The target was a RING-type E3 ubiquitin transferase from Emiliania huxleyi.

Target sequence: PELLAQLQCPLSLEIMTDPVMNASGQTYERSAIEKWYSMGKRTDPMTGVVLEHTNLVPNVALRSM

Starting nanobody, numbered sequentially along its chain: QVQLVESGGGLVQAGGSLRLSCAASGFATDRLVLWWYRQAPGKEREWVAAIIISSGRTWYADSVKGRFTISRDNAKNTVYLQMNSLKPEDTAVYYCNVLEVLPDLQFERYWGQGTQVTVSA

Computed backbone of the complex, before any changes:
């Protein structure tokens, strides 16, 4: 896939500055996915999968860009 | 007022094709992500495909990759799901779902009422 497409957060629609991966393996801007969870959502926004947890892990490969 | 209207469902033989439409209107911005989901009788709702309206970036569930294509016509505010090589297990009610991304990371999510797709052996 093209690099530029991987840099845009599918939830905030902005270029990510702090990319994080959720339990389903999808990467989002931290502030956007945290907002999603703060609204009481326990699903992955892209896939709709109900998540076992909402912990986030930095996506180091995208951040170093 | 936001409206999502699916159409294009129907009965088709296995191996056939259908094109679903989702007409989306009433949104404040073009900052939209649109998904197709489906739900078969007795099963949980399943994600099928997604598209970011502004960029055209797409994603597909593994079960439909190579067979389904999501596309958009921004002039008509319509997103399509082209479904080829249909199988009986594709039988479901198909829903479009839109997330509108508003300022300050406010999200509004809307669902259509669904369109039935039936694939006969």
């Amino acid at each position: 896939p093209e690099l530029l497409a991987q840099l845009q957060c599918p939830l905030s629609l902005e270029i990510m500055t702090d990319p994080v991966m959720n339990a389903s393996g999808q990467t989002y801007e931290r502030s956007a996915i945290e907002k999603w969870y703060s609204m009481g959502k326990r699903t992955d926004p892209m896939t709709g999968v109900v998540l076992e947890h909402t912990n986030l892990v930095p996506n180091v490969a995208l951040r170093s860009m | 007022q936001v409206q999502l209207v699916e159409s294009g469902g129907g009965l088709v033989q296995a191996g056939g094709s259908l094109r679903l439409s989702c007409a989306a209107s009433g949104f404040a911005t073009d900052r939209l992500v649109l998904w197709w989901y489906r739900q078969a009788p007795g099963k949980e709702r399943e994600w099928v495909a997604a598209i970011i309206i502004s960029s055209g970036r797409t994603w597909y569930a593994d079960s439909v990759k190579g067979r389904f294509t999501i596309s958009r016509d921004n002039a008509k505010n319509t997103v399509y799901l082209q479904m080829n090589s249909l199988k009986p297990e594709d039988t479901a009610v198909y829903y479009c779902n839109v997330l509108e991304v508003l300022p300050d990371l406010q999200f509004e999510r809307y669902w259509g009422q669904g369109t039935q797709v039936t694939v006969s052996a």

All structures and binding effects described here were predicted, and none were measured.

The first mutant carried Leu105Phe in the nanobody's CDR3, and the predicted binding verdict was unfavorable. Leu105 had rested against target Ser12, Ser31 and Ala32, whereas the phenylalanine mutant could not be placed reliably. The ring may have been too bulky for that spot. The starting design remained the template, the best design so far and the base for each new change.

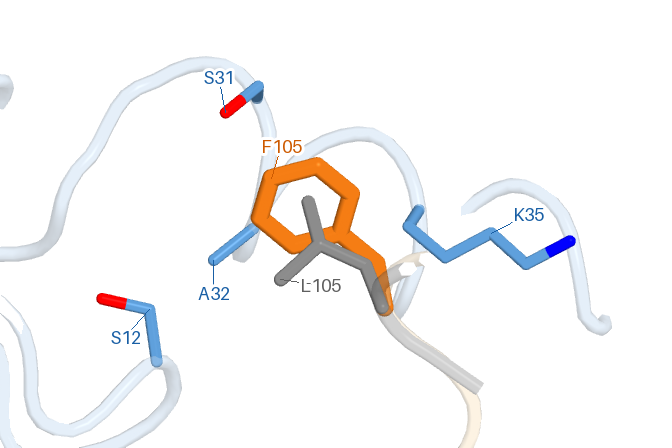
Leu105Phe beside target Ser12, Ser31, Ala32 and Lys35, with the old side chain gray, the new one orange and the target's residues blue. Here and below, any dashes link polar atoms that lie close in one sampled model; only those that persist from model to model count as bonds in the text.

With Arg57Leu and Trp59Pro together in CDR2, interaction with the target was predicted to be disfavored. Arg57 had hydrogen-bonded to the backbone of target Ala5 and Gln8, while Trp59 had covered target Pro10 and Met46. No dependable binding geometry emerged. Losing either the arginine's polar tip or the tryptophan's broad ring could have been responsible.

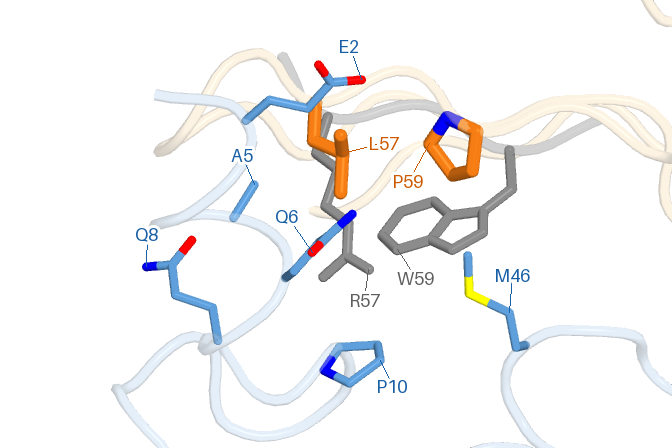
Arg57Leu and Trp59Pro near target Ala5, Gln6, Gln8, Pro10 and Met46.

The Phe107Trp mutant, in CDR3, looked like a better binder than the template in the prediction. Phe107 had lain against target Leu11, Lys35, Trp36 and Met39. Tryptophan kept all but Trp36 and added a hydrogen bond to the backbone of target Leu11. Its ring NH, which phenylalanine lacks, probably supplied a polar anchor within this largely nonpolar patch. This mutant became the template.

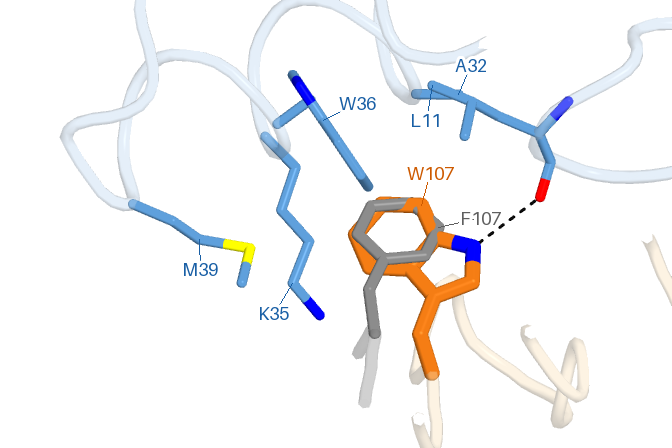
Phe107Trp among target Leu11, Ala32, Lys35, Trp36 and Met39.

Under Ile53Ala in CDR2, the modelled interface became stronger. Neither side chain made lasting contact with the target, so the contacts did not explain the gain. The change was carried forward alongside Trp107.

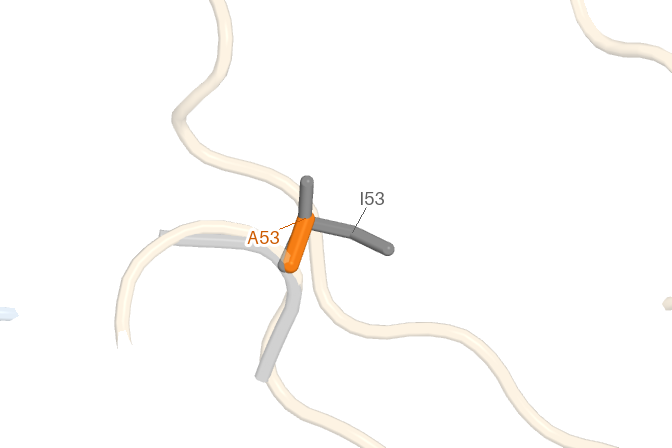
Ile53Ala, with no target residue near enough to be drawn.

For the reversal Trp107Phe, the computed result was a loss of binding relative to the template. Both rings touched target Leu11, Lys35, Trp36 and Met39 in this background, but only tryptophan bonded to the Leu11 backbone. That supported the hydrogen bond as the source of its advantage, and Trp107 stayed.

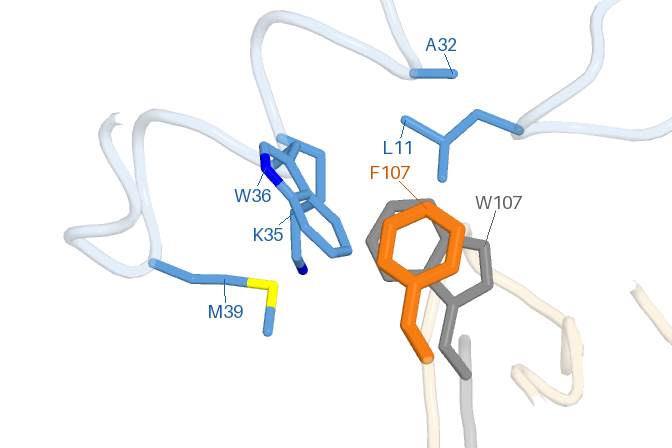
Trp107Phe with target Leu11, Ala32, Lys35, Trp36 and Met39.

For Asp104Gln combined with Trp107Tyr in CDR3, the predicted verdict was strongly unfavorable. The backbone of Asp104 had hydrogen-bonded to target Lys35, which Gln104 only grazed. Tyr107 bonded to the backbone of target Ala32 instead of Leu11 and no longer leaned on Lys35. Both positions thus lost contact with the same lysine, and their shares of the penalty could not be separated.

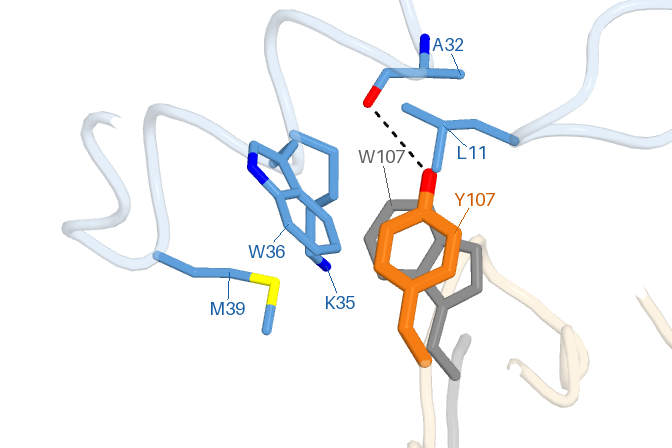
Trp107Tyr beside target Leu11, Ala32, Lys35, Trp36 and Met39.

With Ile52Glu in CDR2, interaction was predicted to be heavily disfavored. Ile52 had sat against target Pro10 and Leu13, and glutamate retained only Leu13. The template's hydrogen bond from nanobody Trp59 to target Gln26 also disappeared. A carboxylate is costly to remove from water, and this nonpolar patch probably offered little in return.

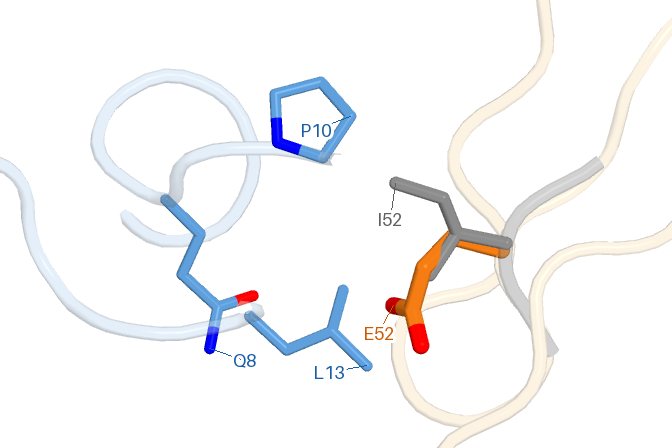
Ile52Glu near target Gln8, Pro10 and Leu13.

The Ile52Gly mutant was modelled as a worse binder than the template. Glycine, having no side chain, gave up target Pro10 and Leu13, and nanobody Arg31 lost its contacts with target Ser12, Leu13 and Glu14. The penalty was smaller than with glutamate, suggesting that leaving this patch uncovered cost less than placing a charge on it.

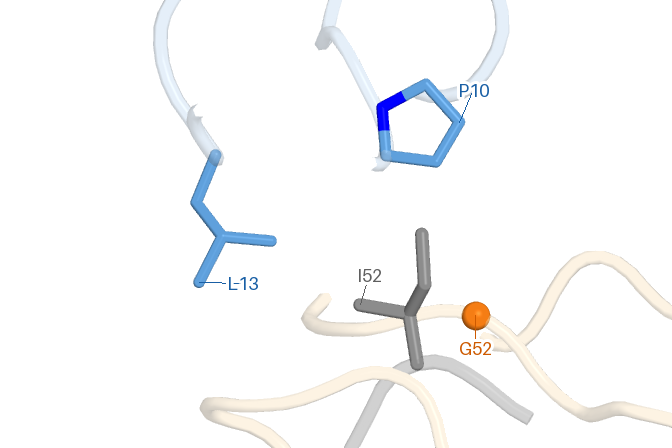
Ile52Gly beside target Pro10 and Leu13.

Under Leu32Val in CDR1, the predicted interface became weaker. Both residues merely brushed target Leu13. Elsewhere, nanobody Val33 lost its contact with target Met46 and nanobody Trp47 its hydrogen bond to that residue, while CDR2 gained contacts. The effect may have been indirect, but these mixed shifts gave no clear explanation.

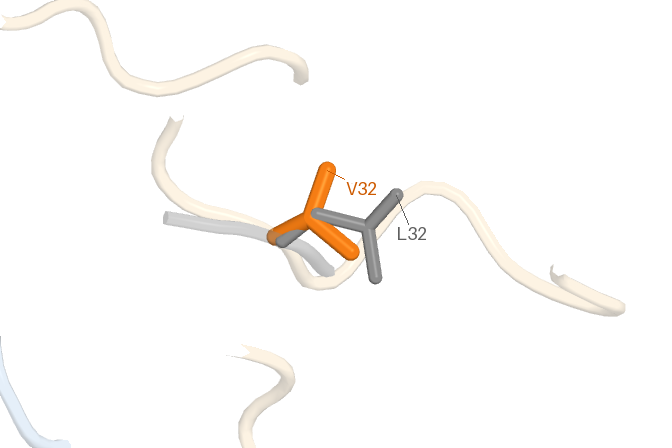
Leu32Val, with no target residue close enough to appear.

For Leu32Ile, the computed binding result was parity with the template. Contact with target Leu13 stayed marginal. Isoleucine matches leucine in size whereas valine is smaller, so side-chain volume here may have helped support the loop. Leu32 was retained.

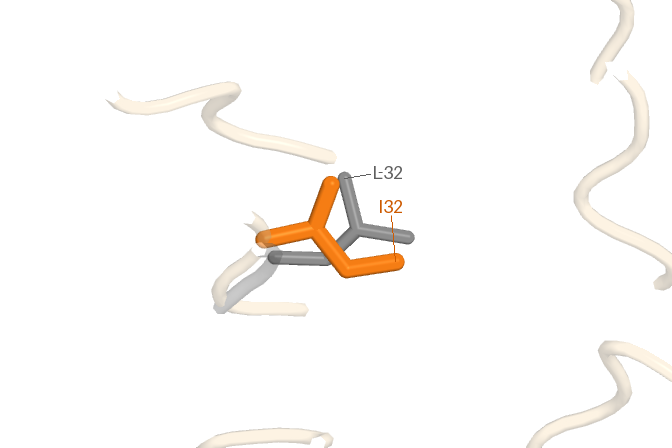
Leu32Ile, with no target residue within drawing distance.

For Leu105Val, the predicted binding verdict was neutral. Valine kept the contact with target Ala32 and the hydrogen bond from its own backbone to target Lys35, but gave up leucine's packing against Ser12, Ser31 and Lys35. That extra reach apparently mattered little, and the position accepted a smaller aliphatic residue more readily than phenylalanine. The template kept Leu105.

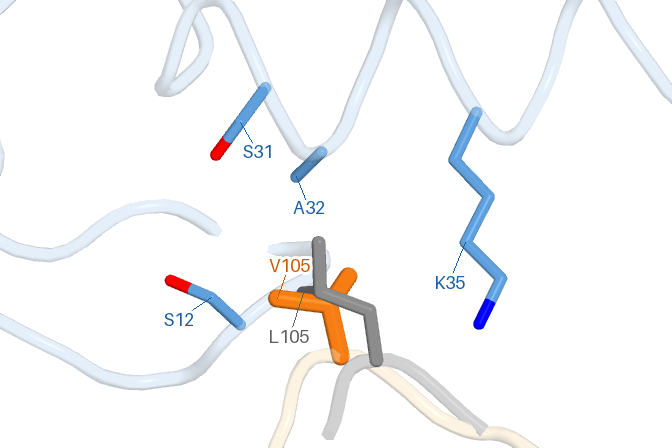
Leu105Val near target Ser12, Ser31, Ala32 and Lys35.

With Val101His in CDR3, interaction was expected to be disfavored. Valine had nestled against target Leu11, Ser12 and Leu13. Histidine lost Ser12 but hydrogen-bonded to the backbone of target Pro10 and Leu11, while nanobody Trp47 lost its bond to target Met46. The new bonds probably did not repay the cost of fitting a larger, polar ring there.

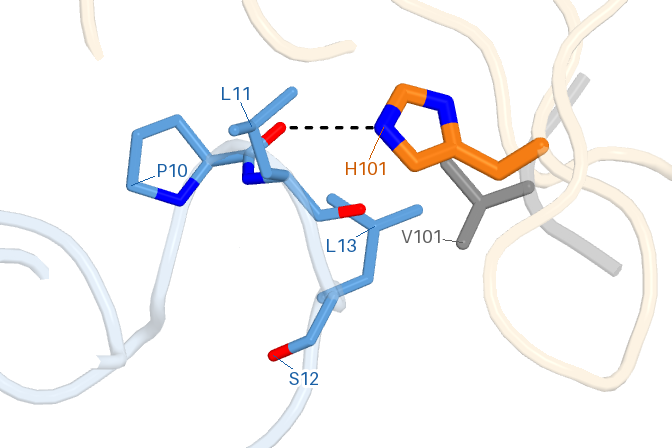
Val101His beside target Pro10, Leu11, Ser12 and Leu13.

The Arg31Asn mutant, in CDR1, looked like a worse binder than the template in the prediction. Arginine had formed a salt bridge with target Glu14, bonded to the Ser12 backbone and lain along Leu13. Asparagine preserved only the Leu13 contact, presumably because it lacked both the reach and the positive charge.

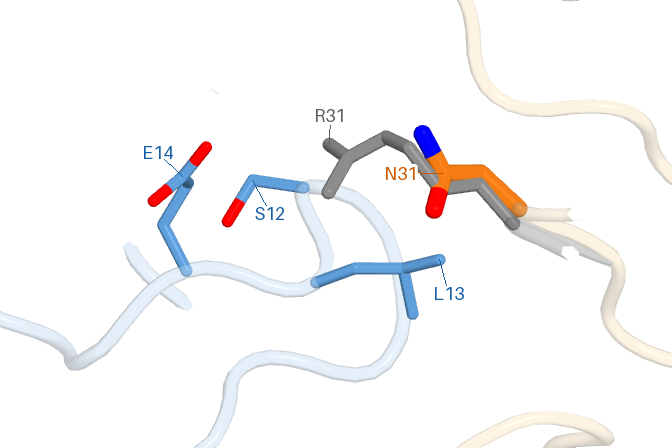
Arg31Asn near target Ser12, Leu13 and Glu14.

Under Ile52Asp, the modelled interface became much weaker. Like glutamate, aspartate stayed on target Leu13 but left Pro10, and the bond from nanobody Trp59 to target Gln26 vanished again. Similar results from acids of different lengths pointed to the charge as the likely problem.

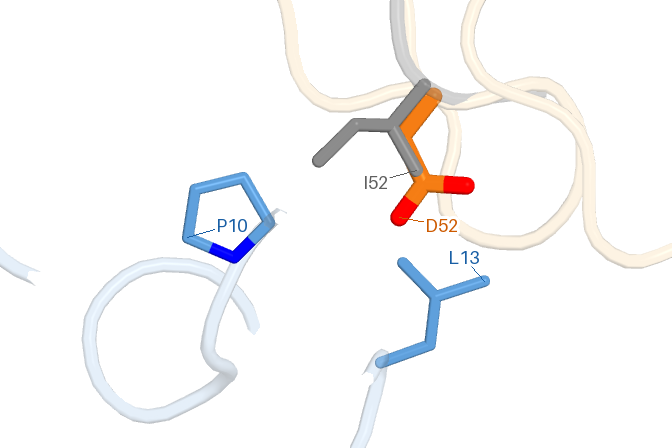
Ile52Asp with target Pro10 and Leu13.

For Trp35Tyr in CDR1 together with Ala50Gly in CDR2, the computed result was a large gain in binding over the template. Tyr35 still lay against target Met46 but lacked tryptophan's hydrogen bond to its backbone, and Gly50 lost alanine's faint touch on the same residue. Nanobody framework residue Tyr37 now bonded to that backbone, while Trp47 ceased to, and nanobody Ile52 and Ser55 gained contacts with target Gln8. The smaller residues may have let the target settle differently against the nanobody, although neither change was tested alone. Both entered the template.

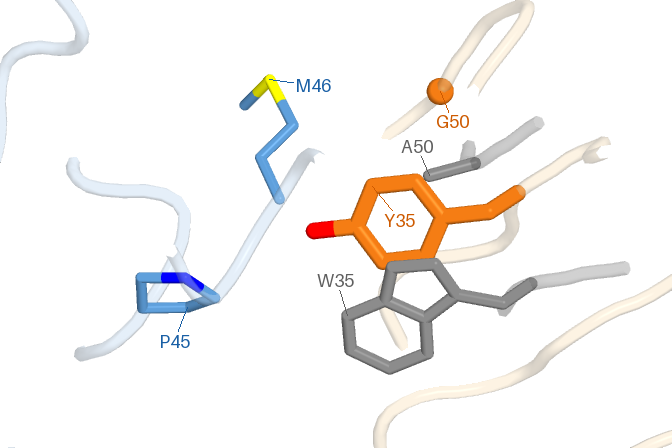
Trp35Tyr and Ala50Gly beside target Pro45 and Met46.

For Ile52Tyr, the predicted verdict was strongly unfavorable. Tyrosine kept isoleucine's contacts with target Gln8, Pro10 and Leu13 and added a hydrogen bond to the Gln8 backbone, so the contacts alone did not account for the loss. Taken with the acids and glycine, it suggested a site that needed a compact, nonpolar side chain.

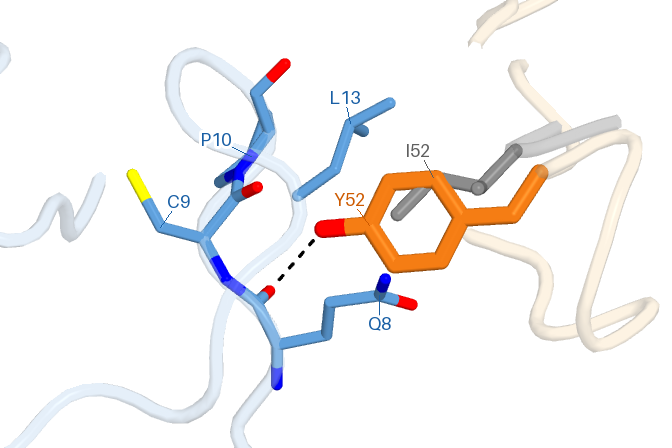
Ile52Tyr among target Gln8, Cys9, Pro10 and Leu13.

With Arg57Tyr and Leu105Asn together, interaction was predicted to be heavily disfavored. Tyr57 touched only target Ala5, losing arginine's hydrogen bonds to the Gln6 and Gln8 backbone. Asn105 stayed against target Ala32 and Lys35 but left Ser12. The missing bonds were a plausible cause, though a polar amide at position 105 could also have contributed.

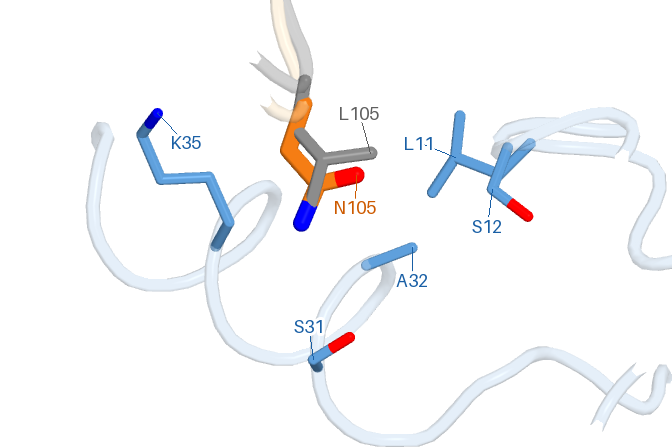
Leu105Asn near target Leu11, Ser12, Ser31, Ala32 and Lys35.

The Arg57Lys mutant was modelled as neither a better nor a worse binder than the template. Lysine lost contact with target Ala5 but preserved the hydrogen bonds to the Gln6 and Gln8 backbone. A long, positively charged donor therefore seemed sufficient. Arg57 stayed in place.

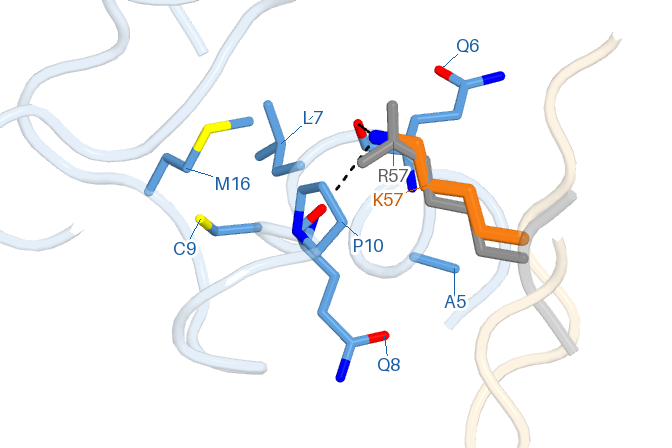
Arg57Lys beside target Ala5, Gln6, Gln8 and their neighbors.

The best design overall carried Trp35Tyr, Ala50Gly, Ile53Ala and Phe107Trp. It was predicted to bind far better than the starting nanobody, with moderate confidence in the modelled interface.

Final sequence: QVQLVESGGGLVQAGGSLRLSCAASGFATDRLVLYWYRQAPGKEREWVAGIIASSGRTWYADSVKGRFTISRDNAKNTVYLQMNSLKPEDTAVYYCNVLEVLPDLQWERYWGQGTQVTVSA

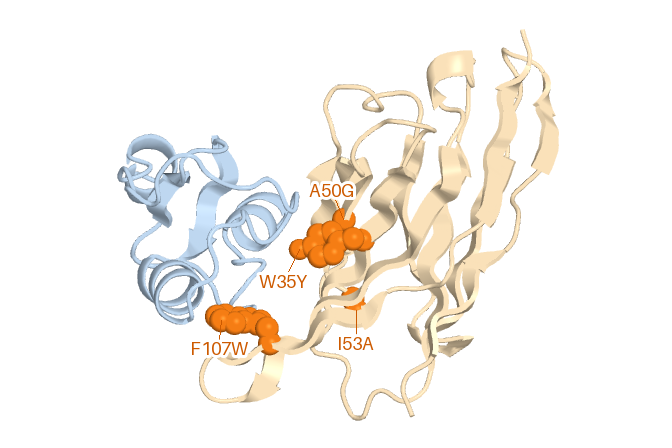
The whole final complex, with the target pale blue, the nanobody pale orange and the side chains that differ from the start as orange spheres.

The predictions favored a binder that covered the target's nonpolar loop residues while hydrogen-bonding to the backbone around them. Along target Pro10 to Leu13, this meant compact aliphatic residues at nanobody positions 52 and 101, flanked by long, positive donors: arginine at 31, and arginine or lysine at 57. At nanobody position 107, tryptophan was preferred, lying against target Lys35, Trp36 and Met39 while bonding to the Leu11 backbone. Around target Met46, the favored design used the aromatic residues Tyr35, Tyr37, Trp47 and Trp59, with Tyr35 supported only as a pair with Gly50. Alanine was preferred to isoleucine at nanobody position 53, leucine or valine served at 105, and leucine or isoleucine at 32.

In the nanobody, the predictions argued most strongly against an acid or tyrosine at 52, and also against glycine there, histidine at 101, asparagine at 31, valine at 32 and phenylalanine at 105. The paired changes that removed the positive residue at 57 or the tryptophan at 107 were disfavored too. An added hydrogen bond appeared to help only when the side chain carrying it also suited the size and polarity of its site.